The target is a MerR family transcriptional regulator from Leptolyngbya sp. FACHB-261.

Target sequence: MRQLLQTINPHQFEISLSYLATYLGIPPDLILRFEQWANVLFVHRKDRGGQFISYRNLIYWLEACVQAIRTCSDHQALQELGQLLKHEIERFTYAADTVAYLHRLWQQRKAQLDLDLNLRSFYTPNPQPLTAPQ

Starting nanobody, numbered sequentially like the target: DVQLVESGGGLVQAGGSLGLSCAASGTIFSLNIMGWYRQAPGKQREMVATSKSDGSTYYADSAKGRFTISRDNAKNTVYLQMNSLKPEDTAVYYCNYLNLGPLFDLDRYWGQGTQVTVSS

Here is the predicted structure of the unmutated complex.
């Protein structure tokens, strides 16, 4: 079973010092360094030493989830992503309004794909064979 | 939009105490930071203390040991208990609210400020 972490790939996040200080609620000069590890963000703070932050708590994570939903090109891909998201929410703590938002986006993408399929059927109807009737 | 209502400022003698409160209303995202900043005349606004909705806090060195920030998430209200006040604590204290929600692009809101004056 694949996990959402493998799809999101947080190593590629472009995390800024400014965002991180804002997220932590501290002046930016208290951040001595930060490192993007495979499963967790490490931050070395002058005022408390090392701190680990779940990527799941960062805006970059949610933006990546949104992008993954919006780029699903067919119903199978969207359904598979839906199962990954369900498994993720069952294992990790997410804010209720975040869960509601992702659910709404998933439903909206499904409706878009349903509409697009119907429009293709409307503009390219399935023609009857030109052979003589029996 | 978020509206902030501050209260609790005033005049107090050196060594005294004051409590500040700030209530946020409007479009509140569950993941947020509330806090207190201050600005003395001719100085830049500085962070005093912050409280994130997950319970984590920060205190500036000037506030540690004397000030306590707390919050009531059900009321979206943050409190600053200030003890052992010194004349150098004299400033306008501003409440701050920061949405950490992804749709709000880190929207930051400020209160109108409340004057704290500490006499010698």
């Amino acid at each position: 079973m694949r996990q959402l972490l493998q799809t999101i790939n947080p190593h590629q996040f472009e995390i800024s010092l400014s965002y991180l200080a804002t997220y932590l609620g501290i002046p930016p000069d208290l951040i001595l360094r930060f490192e993007q590890w495979a499963n967790v963000l490490f931050v070395h703070r002058k005022d408390r030493g090392g701190q680990f932050i779940s990527y799941r708590n960062l805006i970059y994570w949610l933006e990546a989830c949104v992008q993954a939903i919006r780029t699903c090109s067919d119903h199978q891909a969207l359904q598979e992503l839906g199962q990954l998201l369900k498994h993720e929410i069952e294992r990790f703590t997410y804010a209720a309004d975040t869960v509601a938002y992702l659910h709404r986006l998933w439903q909206q993408r499904k409706a878009q794909l349903d509409l697009d399929l119907n429009l293709r059927s409307f503009y390219t109807p399935n023609p009857q064979p030109l052979t003589a009737p029996q | 939009d978020v509206q902030l209502v501050e209260s609790g400022g005033g005049l107090v003698q050196a060594g005294g105490s004051l409590g500040l409160s700030c209530a946020a209303s409007g479009t509140i995202f569950s993941l947020n930071i509330m806090g207190w900043y201050r600005q003395a005349p001719g100085k830049q606004r500085e962070m005093v203390a912050t409280s994130k909705s997950d319970g984590s806090t920060y205190y500036a060195d000037s506030a540690k040991g004397r000030f306590t920030i707390s919050r009531d998430n059900a009321k979206n209200t943050v409190y600053l208990q200030m003890n052992s006040l010194k004349p150098e604590d004299t400033a306008v204290y501003y409440c701050n609210y920061l949405n950490l929600g992804p749709l709000f692009d880190l929207d930051r809101y400020w209160g109108q400020g409340t004057q704290v004056t500490v006499s010698s």

All structures and binding effects here are model predictions, and experiments might show something different.

## Mutant 1

The binder's Leu100, in CDR3, rests against the target's Tyr23. How would replacing Leu100 with Tyr affect complex formation?

Complex formation is predicted to be favoured, and this mutant becomes the running best. Tyr100 still meets Tyr23, and its ring plausibly offers a broader surface to that aromatic neighbour. The pose also shifts, costing the binder's Ser30 its hydrogen bonds to the target's Asp97 and changing how the binder's Lys52 meets Tyr23, so the gain may not be purely local.

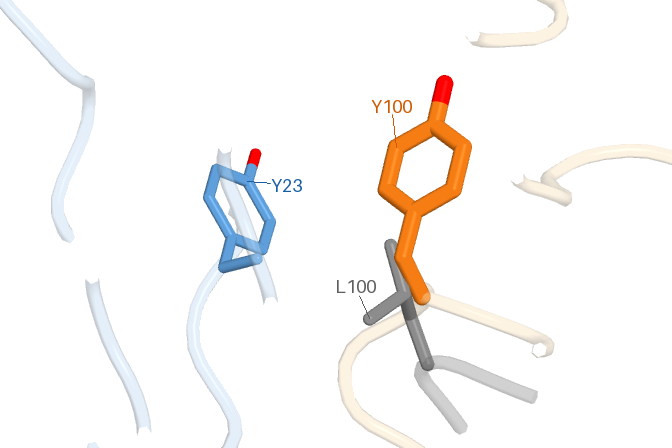
Leu100 to Tyr beside the target's Tyr23, with the old side chain gray, the new one orange and target residues blue. In every panel, a dashed line is a polar contact in that particular model; the text counts only contacts that most of the models share.

## Mutant 2

The binder's Lys52, in CDR2, hydrogen-bonds to the backbone of the target's Tyr23. Does Lys52 to Tyr leave binding unchanged?

No, predicted binding drops sharply, and the mutant finds no reliable placement on the target. A slender, flexible lysine can probably reach a backbone carbonyl that a rigid ring cannot.

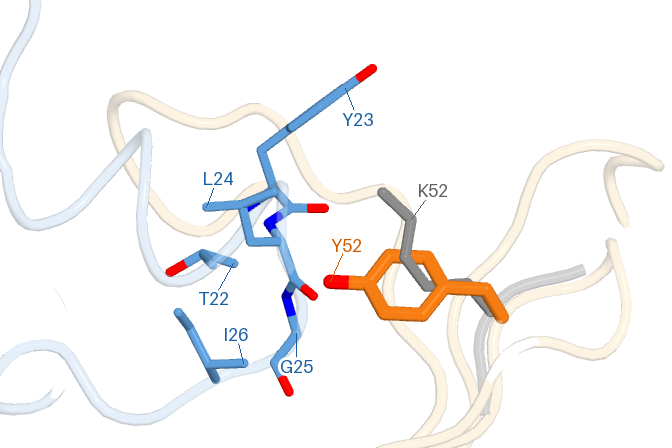
Lys52 to Tyr, overlaid on the earlier pose, with target residues Thr22 through Ile26.

## Mutant 3

The binder's Thr57, in CDR2, has no lasting target contact. In CDR3, Leu98 lies against the target's Thr22 and Phe104 grazes the target's Ile59. Should you expect Thr57 to Val, Leu98 to Tyr and Phe104 to Trp together to boost binding?

Yes, a boost is predicted, and all three replacements join the running best. Tyr98 keeps the Thr22 contact and adds a hydrogen bond to that residue's backbone. Val57 makes no lasting contact, and Trp104 only grazes Ile59. The new bond is a plausible contributor, but no single replacement can be credited.

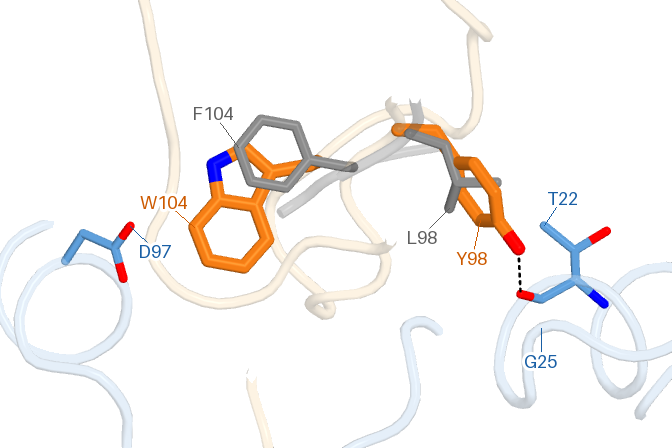
Leu98 to Tyr and Phe104 to Trp, with the target's Thr22, Gly25 and Asp97.

## Mutant 4

The binder's Phe29, in CDR1, brushes the target's Asp97. Its Tyr98 touches and hydrogen-bonds to the target's Thr22, while its Leu103, in CDR3, sits against the target's Leu62, Asp97 and Tyr101. What would Phe29 to Leu, Tyr98 to Phe and Leu103 to Phe do to binding strength, if anything?

They are predicted to weaken it greatly. Phe98 still touches Thr22 but lacks the hydroxyl for the hydrogen bond, Phe103 loses Leu62, and Leu29 still only brushes Asp97. Elsewhere, the binder's Ser30 and Pro102 gain contacts, and its Trp104 takes over from Leu106 against the target's Tyr19. The lost bond may matter, though the replacements cannot be separated.

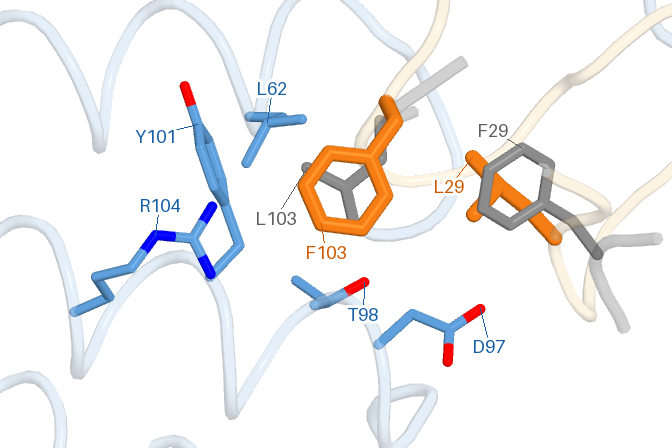
Leu103 to Phe and Phe29 to Leu, with the target's Leu62, Asp97, Thr98 and Tyr101.

## Mutant 5

The binder's Ile33, in CDR1, lightly touches the target from Thr22 to Gly25. Can the Ile33 to Leu mutant out-bind the running best?

No, it is predicted to fall far short, with no convincing bound arrangement. Such faint contacts do not explain the loss. Isoleucine's shape, branched close to the backbone, may support the surrounding binder residues.

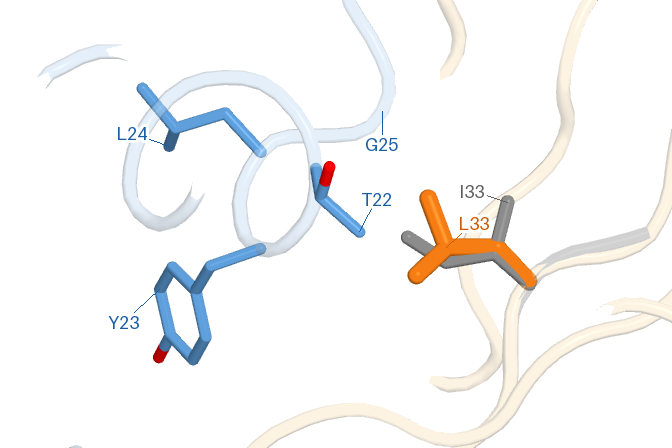
Ile33 to Leu, overlaid on the earlier pose, with the target's Thr22, Tyr23, Leu24 and Gly25.

## Mutant 6

The binder's Leu103 contacts the target's Leu62, Asp97 and Tyr101. What do you predict for complex formation after Leu103 to Arg?

It is predicted to be essentially unaffected, so the running best keeps Leu103. Arg103 forms a salt bridge with Asp97 but gives up the leucine's packing, and the two effects may roughly cancel.

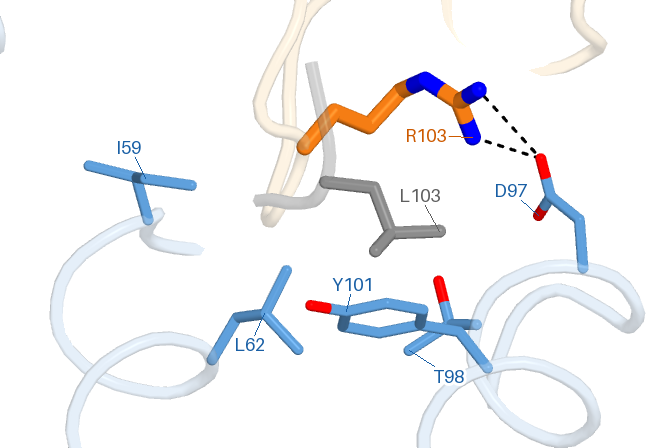
Leu103 to Arg, with the target's Leu62, Asp97 and Tyr101.

## Mutant 7

The binder's Ser30, in CDR1, has no stable target contact. Its Tyr58, in CDR2, covers the target's Ile26, Pro27 and Leu30, and its Leu106, in CDR3, meets the target's Tyr19 and Thr22. Do Ser30 to Asp, Tyr58 to Phe and Leu106 to Phe leave binding unchanged?

No, computed binding falls steeply, and no dependable pose emerges. Asp30 might be repelled by the target's Asp97, Phe58 lacks a hydroxyl, and Phe106 adds bulk. Any of these could be responsible.

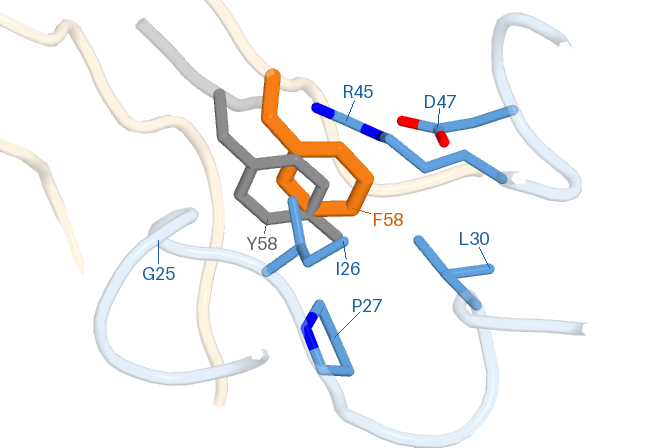
Tyr58 to Phe, with the target's Ile26, Pro27, Leu30, Arg45 and Asp47.

## Mutant 8

The binder's Tyr58 lies across the target's Ile26, Pro27 and Leu30. Should you expect Tyr58 to Pro to boost binding?

No, a large decline is predicted, and the model cannot place the mutant with confidence. Proline probably covers little of this hydrophobic patch, and it may also distort the binder's backbone.

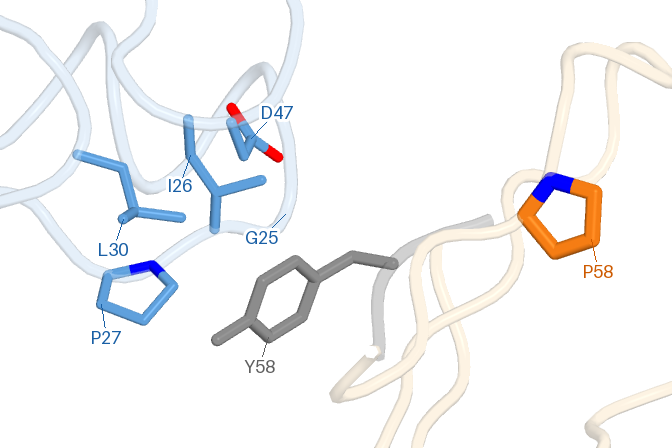
Tyr58 to Pro, overlaid on the earlier pose, with the target's Ile26, Pro27 and Leu30.

## Mutant 9

In CDR3, the binder's Pro102 touches the target's Leu62, and its Leu103 touches the target's Leu62, Asp97 and Tyr101. What would you expect Pro102 to Gly and Leu103 to Gly to do to binding strength?

The prediction is a severe weakening, without a credible docked structure. The pair removes two nonpolar side chains and probably loosens the loop, making it costlier to hold in a binding shape. Their individual shares are unknown.

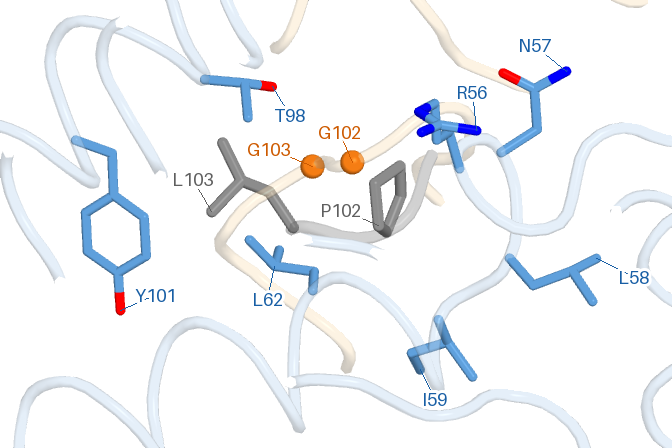
Pro102 to Gly and Leu103 to Gly, with the target's Ile59, Leu62, Thr98 and Tyr101.

## Mutant 10

The binder's Tyr58 again starts against the target's Ile26, Pro27 and Leu30. Can the Tyr58 to Ser mutant out-bind the running best?

No, it falls far behind in the prediction and has no trustworthy pose. Serine retains a hydroxyl but not the ring, which suggests that a hydroxyl on a short side chain cannot stand in for broad packing.

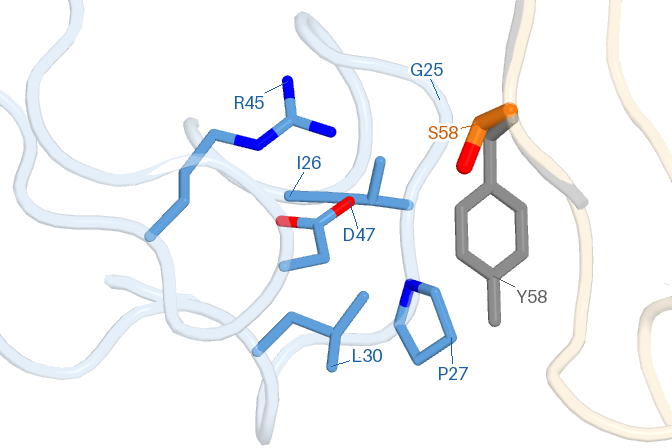
Tyr58 to Ser, overlaid on the earlier pose, with the target's Ile26, Pro27 and Leu30.

## Mutant 11

The binder's Leu103 lies against the target's Leu62, Asp97 and Tyr101, while its Arg108, also in CDR3, skims the target's Thr22. How would Leu103 to Ile with Arg108 to Leu affect complex formation?

Complex formation is predicted to be favoured, and both replacements enter the running best. Ile103 now meets the target's Ala95, and Leu108 has no persistent contact. The binder's Phe29 settles onto the target's Thr93, Tyr94 and Ala95, while its Leu106 leaves the target's Tyr19. The gain may come from this rearranged packing, which cannot be assigned to either replacement alone.

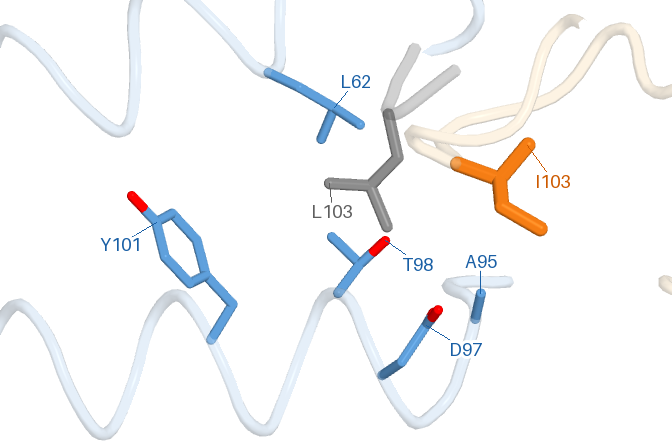
Leu103 to Ile, with the target's Leu62, Ala95, Asp97 and Tyr101.

## Mutant 12

In the new running best, the binder's Tyr58 still covers the target's Ile26, Pro27 and Leu30. Does Tyr58 to His leave binding unchanged?

No, modelled binding goes down sharply, and the mutant's position on the target becomes uncertain. Histidine is aromatic but smaller and more polar. Alongside the proline and serine results, this suggests that the patch needs a large, mostly nonpolar ring.

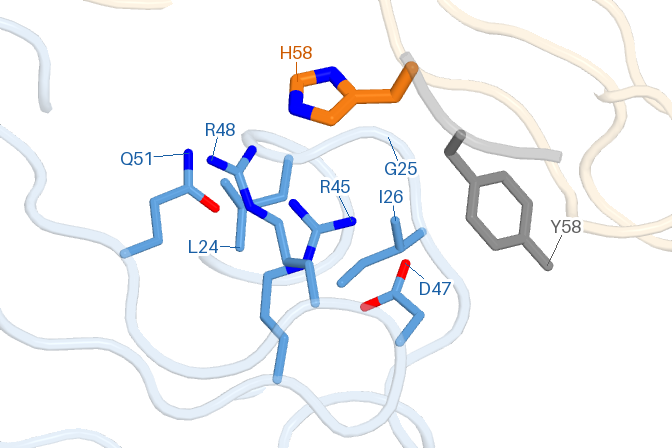
Tyr58 to His, with the target's Leu24, Gly25, Ile26, Arg45 and Asp47.

## Mutant 13

The binder's Ser30 grazes the target's Thr93, and its Tyr100 rests on the target's Tyr23. Its Trp104 now lies against the target's Ile59, Leu62, Glu63, Val66, Thr98 and Tyr101. Should you expect Ser30 to Thr, Tyr100 to Phe and Trp104 to Tyr to boost binding?

No, a decline is predicted. Thr30 holds no regular contact, Phe100 stays on Tyr23, and Tyr104 loses Glu63 and Thr98. A single ring probably fills this site between helices less fully than tryptophan does, although the other replacements may contribute.

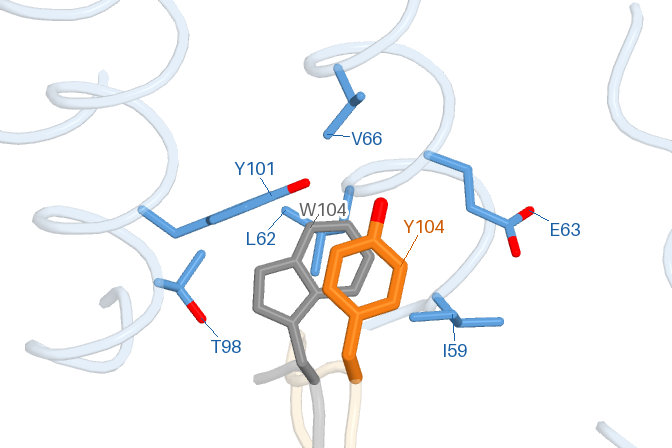
Trp104 to Tyr, with the target's Ile59, Leu62, Glu63, Val66, Thr98 and Tyr101.

## Mutant 14

The binder's Leu106 now sits against the target's Ile59. What would Leu106 to Tyr do to binding strength, if anything?

It is predicted to weaken binding substantially. Tyr106 still touches Ile59, so the contacts do not account for the drop. An aromatic ring may be too bulky here, which would also fit the earlier mutant containing Phe106.

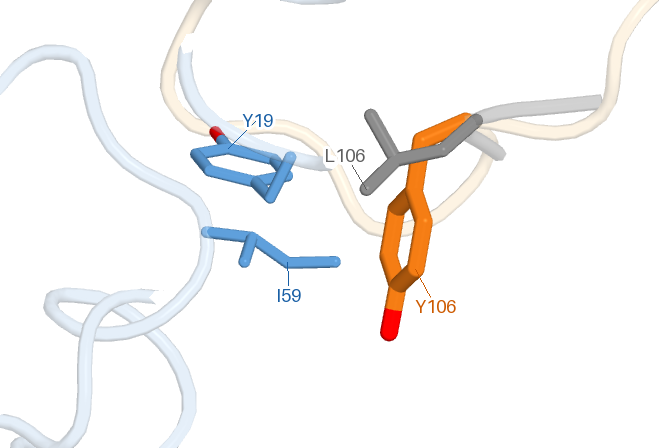
Leu106 to Tyr, with the target's Tyr19 and Ile59.

## Mutant 15

The binder's Ile33 brushes the target from Thr22 to Gly25, and its Tyr100 leans on the target's Tyr23. Can a mutant with Ile33 to Ala and Tyr100 to His out-bind the running best?

No, it is predicted to fall far short, with no well-defined complex. Alanine may remove support that isoleucine's shape provides, and histidine offers Tyr23 a smaller, more polar partner. Either or both could matter.

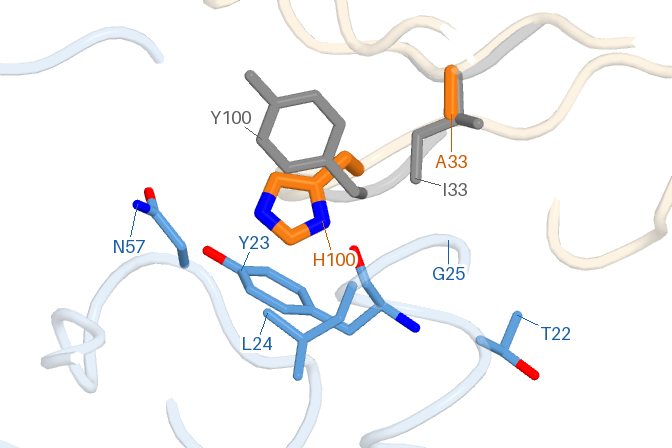
Tyr100 to His and Ile33 to Ala, overlaid on the earlier pose, with target residues Thr22 through Gly25 and Asn57.

## What the predictions favour

The best design overall is mutant 11, carrying Thr57 to Val, Leu98 to Tyr, Leu100 to Tyr, Leu103 to Ile, Phe104 to Trp and Arg108 to Leu. It is predicted to bind far better than the starting nanobody, with moderate confidence in the modelled interface.

Final sequence: DVQLVESGGGLVQAGGSLGLSCAASGTIFSLNIMGWYRQAPGKQREMVATSKSDGSVYYADSAKGRFTISRDNAKNTVYLQMNSLKPEDTAVYYCNYYNYGPIWDLDLYWGQGTQVTVSS

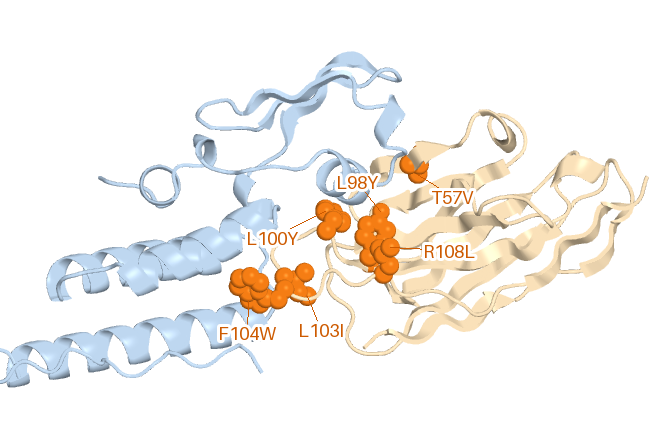
The final complex, with the target pale blue, the binder pale orange and side chains that differ from the start as orange spheres.

Along the target's Thr22 to Gly25, the predictions favour aromatic packing combined with hydrogen bonds to the backbone. The binder's Tyr100 packs against Tyr23, while its Tyr98, Lys52 and Thr50 bond to the backbones of Thr22, Tyr23 and Gly25, respectively. The adjoining Ile26, Pro27 and Leu30 patch favours a large ring, the binder's Tyr58, with its framework Met47 packing alongside.

The target's helical surface around Ile59, Leu62, Val66 and Tyr101 suits nonpolar CDR3 side chains: a broad Trp104, flanked by Pro102 and Leu106. The target's Thr93 to Ala95 loop takes the binder's Phe29 and Ile103.

The predictions argue against smaller or more polar residues at binder position 58, tyrosine at 52 or 106, a glycine pair at 102 and 103, and even the conservative Ile33 to Leu. Trading packing at 103 for a salt bridge to the target's Asp97 brings no predicted gain.